# Side-chain substitutions in a nanobody designed against cytosine deaminase

The site on cytosine deaminase posed a problem of mixed chemistry. A helix and neighbouring strands presented a nonpolar surface bordered by amides and charged groups, so a binder had to cover hydrocarbon while still providing partners for polar atoms.

Target sequence: MAILSDMDAFGVRVAYQQAKKSYDEGGIPIGSCIVHTTSRGVEVLGQGHNSRVQKSSATLHGEISALEDAGRLKAEVYRGATIYTTLSPCIMCTGAILLYKIPRVVIAENRNFVGGEELLRKNGVEVVVLDDDQCKELMGRFIKERPNIWYEDIGENVPNA

Starting nanobody sequence: QLQLQESGPGLVKPSETLSLTCTVSGGSSFSDDTIEGWIRQPPGKGLEWIGHIFNGEDIDYEPSLENRVTISVDTSKNQFSLKLSSVTAADTAVYYCARLDVSRFRLHRGQGTLVTVSS

The two are predicted to dock like this:
Amino acid sequence: MAILSDMDAFGVRVAYQQAKKSYDEGGIPIGSCIVHTTSRGVEVLGQGHNSRVQKSSATLHGEISALEDAGRLKAEVYRGATIYTTLSPCIMCTGAILLYKIPRVVIAENRNFVGGEELLRKNGVEVVVLDDDQCKELMGRFIKERPNIWYEDIGENVPNA
Amino acid sequence: QLQLQESGPGLVKPSETLSLTCTVSGGSSFSDDTIEGWIRQPPGKGLEWIGHIFNGEDIDYEPSLENRVTISVDTSKNQFSLKLSSVTAADTAVYYCARLDVSRFRLHRGQGTLVTVSS
Repeated sequence: MAILSDMDAFGVRVAYQQAKKSYDEGGIPIGSCIVHTTSRGVEVLGQGHNSRVQKSSATLHGEISALEDAGRLKAEVYRGATIYTTLSPCIMCTGAILLYKIPRVVIAENRNFVGGEELLRKNGVEVVVLDDDQCKELMGRFIKERPNIWYEDIGENVPNA
Repeated sequence: QLQLQESGPGLVKPSETLSLTCTVSGGSSFSDDTIEGWIRQPPGKGLEWIGHIFNGEDIDYEPSLENRVTISVDTSKNQFSLKLSSVTAADTAVYYCARLDVSRFRLHRGQGTLVTVSS
């Protein structure tokens, strides 16, 4: 189990609040935020949640929503960033992280899904997995309640249905 | 200068209720850009999230604790509190209160207070 810093513990709570907002709206409860660390301090660049349901979107996973909220940034900004996300990033979101060379990803949990963590590590991204119980419970609840929506979001059919 | 300070008993007997208060001074009151919360560090273990308050109103708990934990807010005193019922030795930890300024991603944490559960 990874040792939490105080900042990482709270950064995951920001991502969780986005996940909870999505759940309360009937959407997939995956939230993310992007934080920029400089010598002058730490800033939130953007945050968001999976909006497949809310916006009828094939691409707005939590990480992509957070990138969209951060807007158009210069390459050097991403290179000082950390992404906090409630669930292991899928291959699409992994590609976005690698494209912008974001050096650090903090993942609240990967019990409900494992995405591109190995690819991130192979490409020099620091990957921290926290095994957060609150995020696991929320996502697990959604999968039980709405399995068709969840498997649709990862391009799959419900297993053994 | 924003400061957070924990207060409450350092020794609690098994089966009783652990009760702590966090006093926030020198900053704005509870607002729509803050997360307040309680974390703890049991001896020899990492930090554990207990619960948090969003916008001074929306309170969520760690699922493994939610049947025993209550967090409350007293906005008139700029305080928030933790009650953890039916404690056992496993609840012995250093307890911290904290506030995150979400927009600036700036964490303010109390110094921590050791709570020992012992007969």

All structures and outcomes below were computed predictions, untested by experiment. Residues were numbered sequentially along each chain rather than by an antibody scheme, and belong to the binder unless assigned to the target. Each step modified the incumbent, meaning the best design up to that point.

## Step 1

Asp60Trp in CDR2 was combined with Ser103Tyr, Phe105Leu and Leu107Phe in CDR3. Asp60 had formed a salt bridge with target Lys20, and Ser103 had grazed target Val44. Phe105 had nestled among target Met7, Gly11, Val35, Val42, Val44 and Tyr84, with Leu107 against target Asp6, Met7 and Phe10.

These substitutions made for a far worse predicted binder. No reliable binding arrangement emerged. A smaller side chain at 105 may have underfilled the nonpolar patch, but its effect could not be separated from the others.

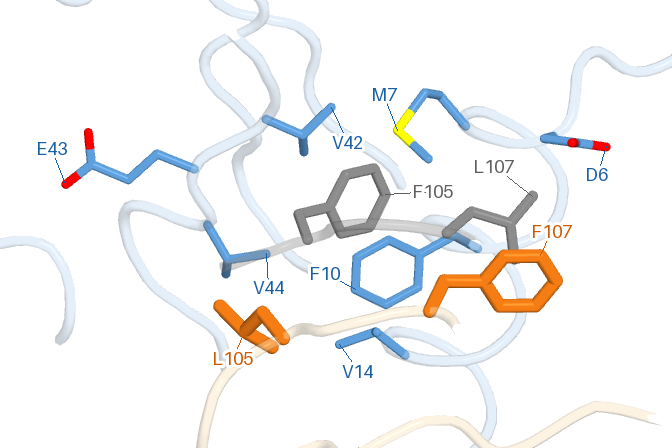
Phe105Leu and Leu107Phe near target Met7, Phe10, Val42 and Val44, with old side chains in gray, new ones in orange and target residues in blue. Here and below, any dashes link polar atoms that lie close in one sampled model; the text follows the consensus of the predictions, so the two can differ.

## Step 2

Asp60Asn and Leu107Phe altered the partner of target Lys20 and the leucine resting on target Asp6, Met7 and Phe10.

The variant's predicted binding underperformed the incumbent's, and its placement was uncertain. Either the lost charge or the bulkier ring could have been responsible.

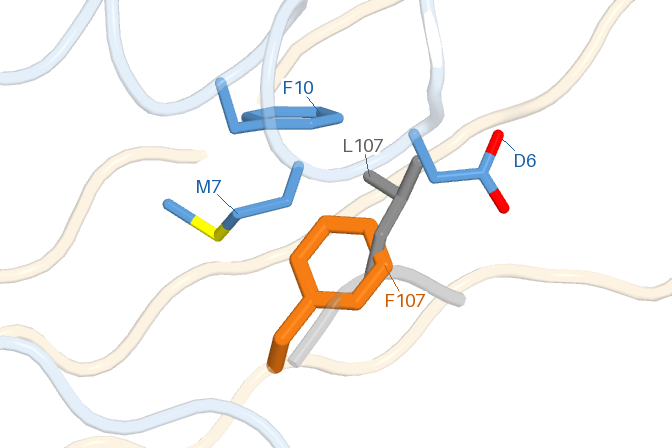
Leu107Phe beside target Asp6, Met7 and Phe10.

## Step 3

Ile35Leu in CDR1 accompanied Phe54Met in CDR2. Ile35 had lain against target Arg13 and Val14, and Phe54 against target Gln17.

With both introduced, predicted affinity fell sharply, and no contacts could be trusted. Because both substitutions preserved nonpolar character, shape probably mattered at one or both positions.

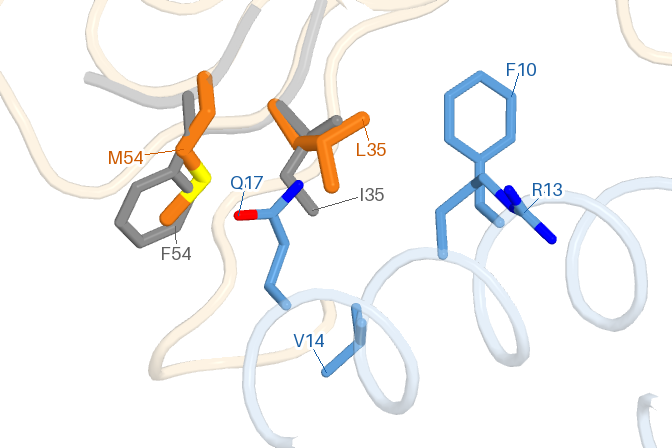
Ile35Leu and Phe54Met with target Phe10, Arg13, Val14 and Gln17.

## Step 4

Ile35Thr was paired with Asp60Asn, changing the side chains that met target Arg13 and Val14 and target Lys20, respectively.

With this pair present, the binder's hold was expected to loosen greatly. The complex was poorly defined. Threonine, smaller and more polar than isoleucine, may have covered the target helix inadequately.

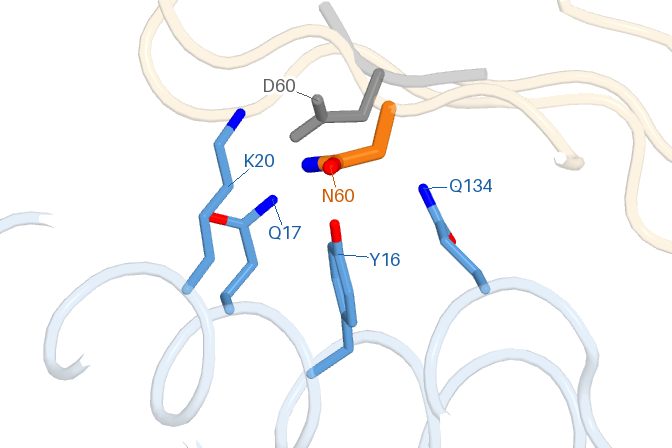
Asp60Asn, superimposed on the earlier design's pose, near target Tyr16, Gln17 and Lys20.

## Step 5

Asp60Asn was made alone, replacing the carboxylate that paired with target Lys20 by a similarly sized amide.

The variant performed better than the incumbent in the prediction and was carried forward. Asn60 made a hydrogen bond to target Lys20 in place of the salt bridge, perhaps retaining a polar contact at a lower cost of shedding water. The result also implicated Leu107Phe and Ile35Thr in the losses of steps 2 and 4.

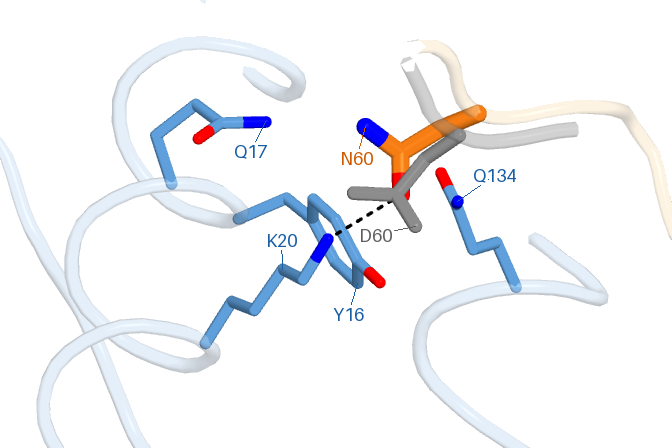
Asp60Asn among target Tyr16, Gln17, Lys20 and Gln134.

## Step 6

Phe54Leu, Asn60Arg, Tyr61Arg and Ser103Phe were introduced together. Phe54 and Asn60 had engaged target Gln17 and Lys20, whereas Tyr61 and Ser103 had only brushed target Gln134 and Val44.

The combination made for a much poorer binder in the model, with no dependable geometry. Added positive charge near target Lys20 was one possible cause among several.

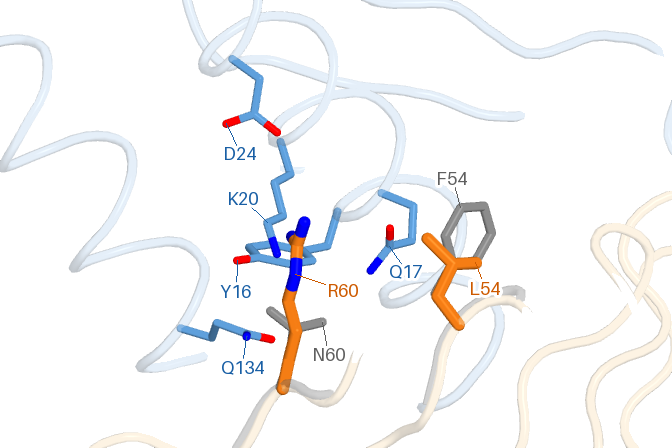
Asn60Arg and Phe54Leu, overlaid on the earlier design's pose, with target Tyr16, Gln17, Lys20 and Asp24.

## Step 7

Leu100Gly and Arg104Thr reduced the bulk of CDR3. Leu100 had rested on target Phe10, and Arg104 had made marginal contact with target Val42 and Glu43.

The variant's computed binding outperformed the incumbent's, and both substitutions were retained. Gly100 scarcely reached target Phe10, and Thr104 skimmed target Val42. Phe105 gained packing against target Phe10, as did Asn60 against target Tyr16. Meanwhile, Ala98 lost contact with target Phe10, Trp49 parted from target Gln134, and Asn60 gave up its hydrogen bond to target Lys20. A slimmer loop may have let Phe105 settle more fully, although neither substitution was tested alone.

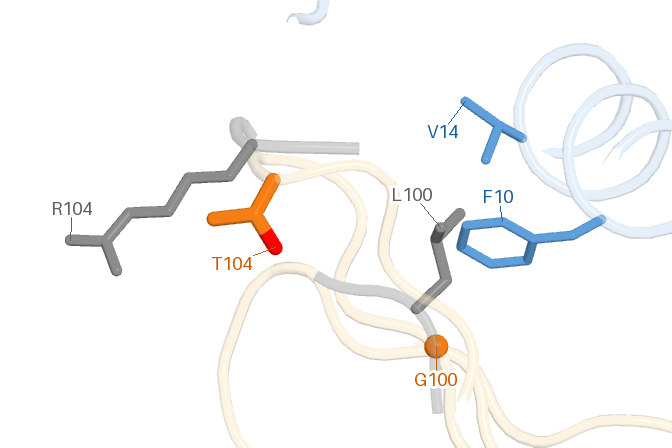
Leu100Gly and Arg104Thr with target Phe10 and Val14.

## Step 8

Ser103Lys placed a long, charged side chain where serine had lightly touched target Val44.

When it was introduced, predicted affinity stayed about level, and the incumbent kept serine. Lys103 made the same glancing contact, suggesting that its charge remained in solvent.

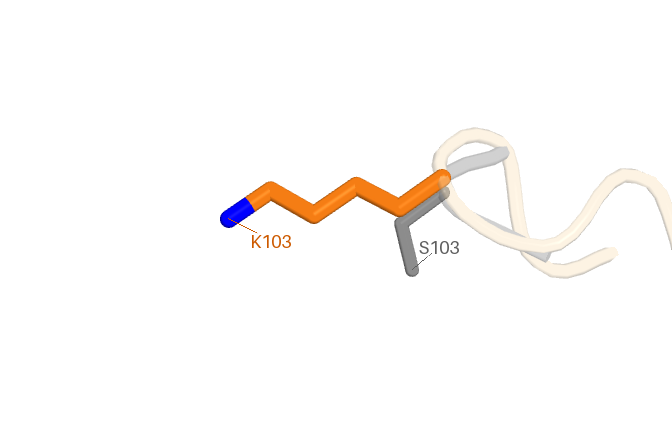
Ser103Lys, with no target residue near enough to be drawn.

## Step 9

Tyr61Gly removed a CDR2 ring that had only grazed target Gln134.

With glycine there, the modelled hold loosened severely, and the binder could not be placed reliably. So slight a contact did not explain the loss. Tyrosine may instead have supported the nanobody's own structure, or glycine may have made the backbone too flexible.

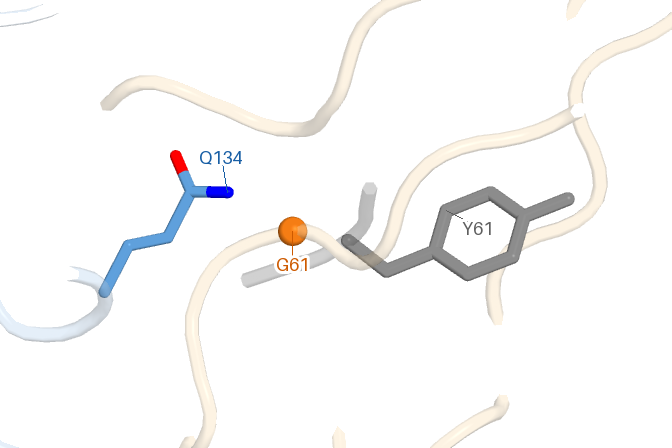
Tyr61Gly, superimposed on the earlier design's pose, beside target Gln134.

## Step 10

Ser29Ile, Ile35Leu, Gly56Leu and Val102Thr spanned all three CDRs. Ser29 and Gly56 had lacked persistent target contacts. Ile35 had lain against target Phe10, Arg13 and Val14, and Val102 against target Val14.

The variant was predicted to perform better than the incumbent, and all four substitutions were carried forward. Thr102 stayed against target Val14 and added a backbone hydrogen bond to target Gln47. Leu35 packed only against target Phe10, while Ile29 and Leu56 made no consistent contact. Elsewhere, His52 gained packing and Asp58 a hydrogen bond with target Gln17, although Asp58 also approached the like charge of target Asp24.

The new hydrogen bonds plausibly contributed, but no single substitution could be credited. The tolerance of Leu35 here cast suspicion on Phe54Met in step 3.

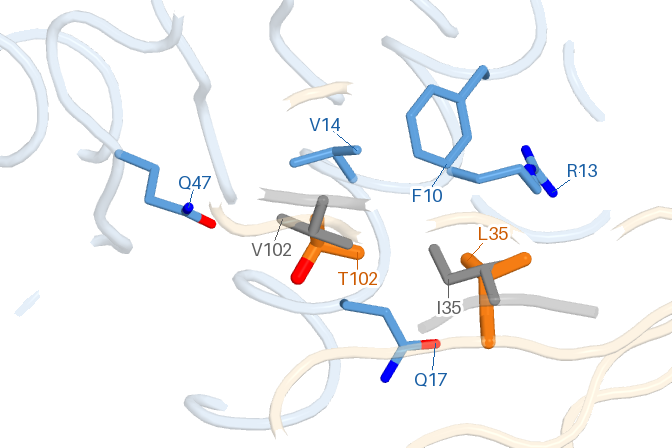
Val102Thr and Ile35Leu with target Phe10, Arg13, Val14 and Gln47.

## Step 11

Asn60Asp restored the original carboxylate. In the incumbent, Asn60 had packed against target Tyr16 and formed hydrogen bonds with target Tyr16, Gln17 and Lys20.

The reversion made for a worse predicted binder. Asp60 kept its contacts with target Tyr16 and regained the salt bridge to target Lys20, but both it and Asp58 lost their hydrogen bonds to target Gln17. As in step 5, an amide, which can both donate and accept hydrogen bonds, appeared to suit this polar cluster better.

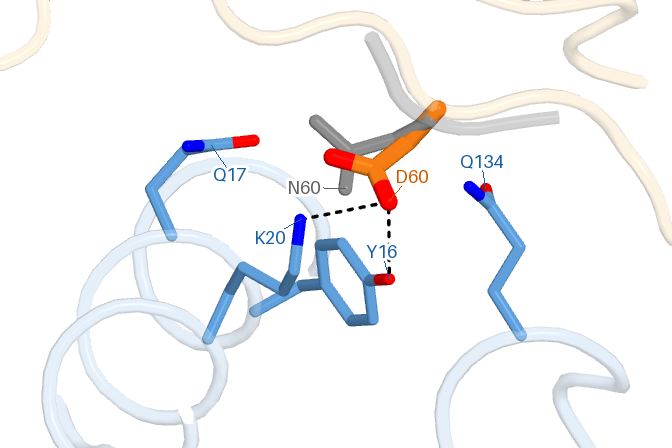
Asn60Asp among target Tyr16, Gln17 and Lys20.

## Step 12

Leu35Thr, Phe54Leu, Tyr61Phe and Leu107Val were combined. Leu35 had contacted target Phe10, Phe54 target Gln17, and Leu107 target Asp6 and Phe10, while Tyr61 had skimmed target Gln134.

The variant's modelled binding fell far short of the incumbent's, without a credible docked arrangement. Shrinking several packing residues at once probably left the target helix poorly covered.

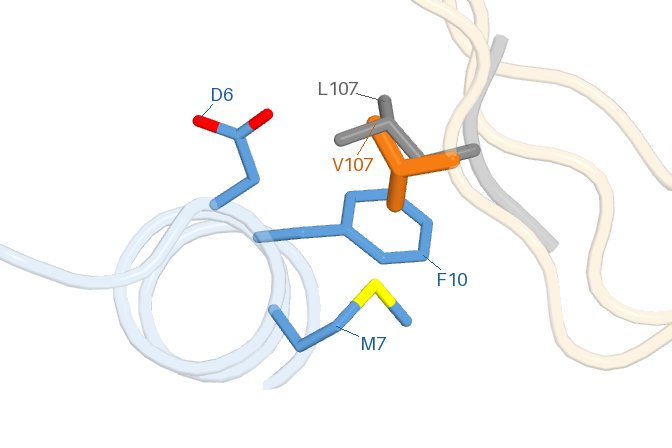
Leu107Val, overlaid on the earlier design's pose, near target Asp6, Met7 and Phe10.

## Step 13

Phe54Ile and Phe105Thr exchanged aromatic rings for branched side chains. Phe54 had covered target Gln17, and Phe105 had occupied a pocket lined by target Met7, Phe10, Gly11, Val14, Cys33, Val35, Val42, Val44 and Tyr84.

On their introduction, computed affinity dropped steeply and the interface became indeterminate. Threonine was probably too small and polar for the pocket, though Phe54Ile may have contributed.

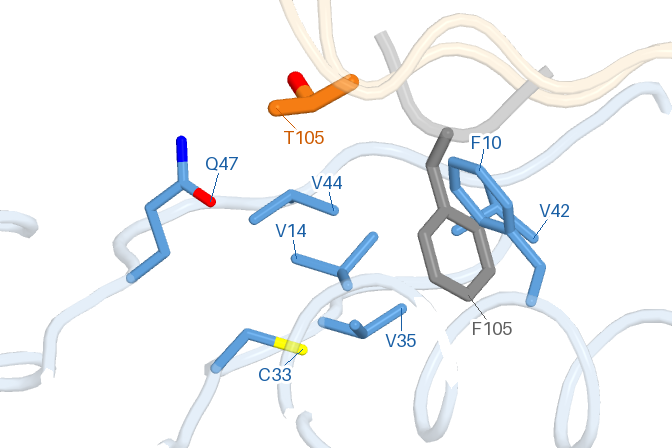
Phe105Thr with target Phe10, Val14, Cys33, Val35, Val42 and Val44.

## Step 14

Phe54Leu was joined by Ser103Tyr, Arg106Phe and Leu107Met. Phe54 had rested on target Gln17, and Leu107 on target Asp6 and Phe10. Ser103 had just reached target Val44 and Gln47, and Arg106 target Phe10.

Given these substitutions, the binder's grip was expected to weaken greatly. No trustworthy contacts were available to explain why, but losing the ring at 54 or crowding CDR3 were both plausible causes.

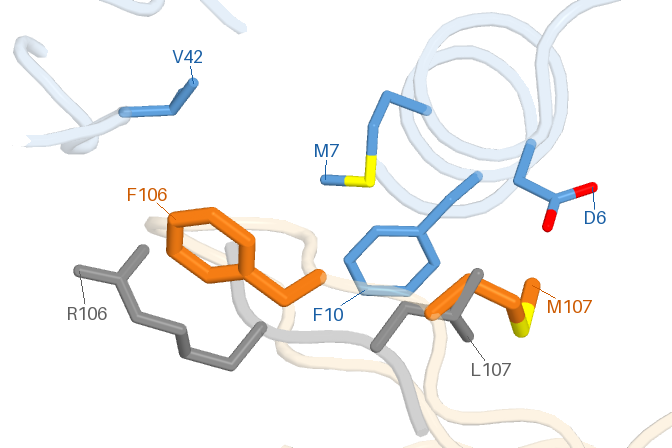
Leu107Met and Arg106Phe, superimposed on the earlier design's pose, with target Asp6, Met7, Phe10 and Val42.

## Step 15

Asp58Glu, Asn60Ser, Asp101Arg and Phe105Tyr were made together. Asp58 had bonded to target Gln17 and Lys20 while lying near target Asp24, and Asn60 had engaged target Tyr16, Gln17 and Lys20. Asp101 had brushed target Phe10, and Phe105 had filled the nonpolar pocket.

The variant performed far worse than the incumbent in the prediction, and its orientation was unresolved. Burying a tyrosine hydroxyl could have been costly, as could disturbing the CDR2 hydrogen bonds.

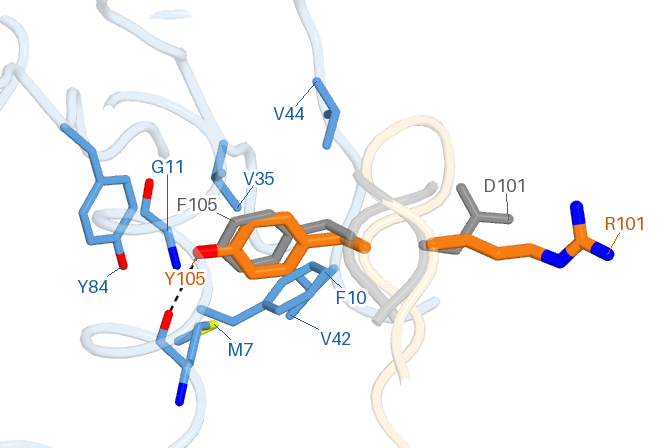
Phe105Tyr and Asp101Arg with target Met7, Phe10, Val35, Val42 and Tyr84.

## Step 16

Leu35Ile, Phe54Ile, Phe105Pro and Leu107Ile reshaped the nonpolar contacts. Leu35 had met target Phe10, Phe54 target Gln17, Phe105 the pocket, and Leu107 target Asp6 and Phe10.

The set made for a much weaker predicted binder, with no well-defined complex. Proline could hardly replace a phenyl ring and may have distorted CDR3, but its effect was not isolated.

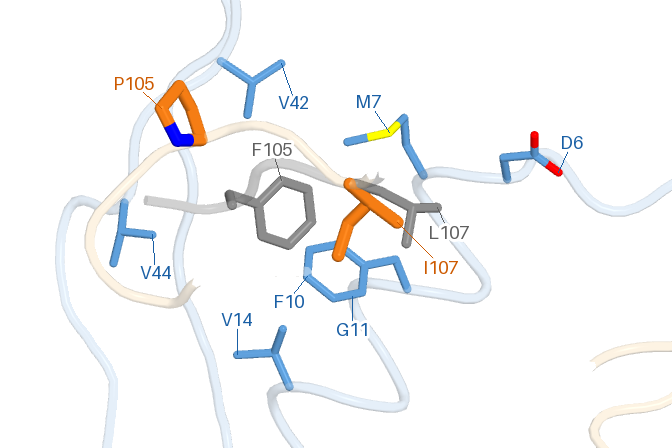
Phe105Pro and Leu107Ile near target Asp6, Met7, Phe10, Val14 and Val44.

## Step 17

His52Tyr and Asn60Ser both lay in CDR2. His52 had packed against target Tyr16 and Gln17, hydrogen bonding to the latter, and Asn60 had bonded to target Tyr16, Gln17 and Lys20.

The variant's predicted binding underperformed the incumbent's. Tyr52 kept the contacts with target Gln17 but packed against target Arg13 instead of target Tyr16. Ser60 only grazed target Tyr16, Gln17 and Gln134, and Asp58 lost its hydrogen bond to target Gln17. Serine was probably too short to sustain the network, although the larger ring at 52 may also have disturbed it.

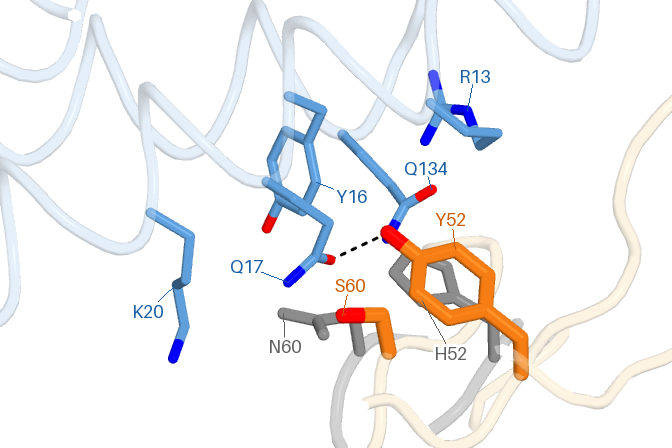
His52Tyr and Asn60Ser with target Arg13, Tyr16, Gln17 and Lys20.

## The final design and the target's preferences

The best design was that of step 10, with a confidently modelled interface and far better predicted binding than the starting nanobody. It carried Ser29Ile, Ile35Leu, Gly56Leu, Asp60Asn, Leu100Gly, Val102Thr and Arg104Thr.

Final sequence: QLQLQESGPGLVKPSETLSLTCTVSGGSIFSDDTLEGWIRQPPGKGLEWIGHIFNLEDINYEPSLENRVTISVDTSKNQFSLKLSSVTAADTAVYYCARGDTSTFRLHRGQGTLVTVSS

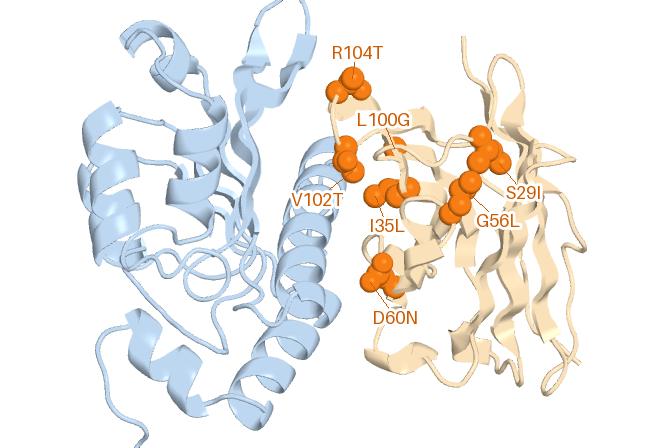
The final complex, with the target in pale blue, the binder in pale orange and side chains that differ from the start as orange spheres.

On the nonpolar side of the site, the predictions favored Phe105 in the pocket between the target's helix and strands, with Leu35 and Leu107 against target Phe10. Gly100 and Thr104, like Thr102 near target Val14 and Gln47, were favored as members of combinations. Framework residues also took part but were never varied: Trp49 met target Arg13, Pro63 met target Asp133, Gln134 and Glu137, and Arg109 formed a salt bridge with target Asp6.

On the polar side, the predictions favored His52 and Phe54 against target Gln17, Asp58 paired with target Lys20, and a neutral amide at 60 bonding to target Tyr16, Gln17 and Lys20. Asparagine over aspartate was the best-supported preference, having been isolated in both directions.

The predictions disfavored glycine at 61 and, alongside Asn60, threonine at 35 or phenylalanine at 107. Every variant that replaced Phe54, Phe105 or Leu107 also fared worse, though always with other substitutions present. Overall, they favored keeping those nonpolar shapes intact while matching the neighbouring polar groups with hydrogen-bond partners of sufficient reach.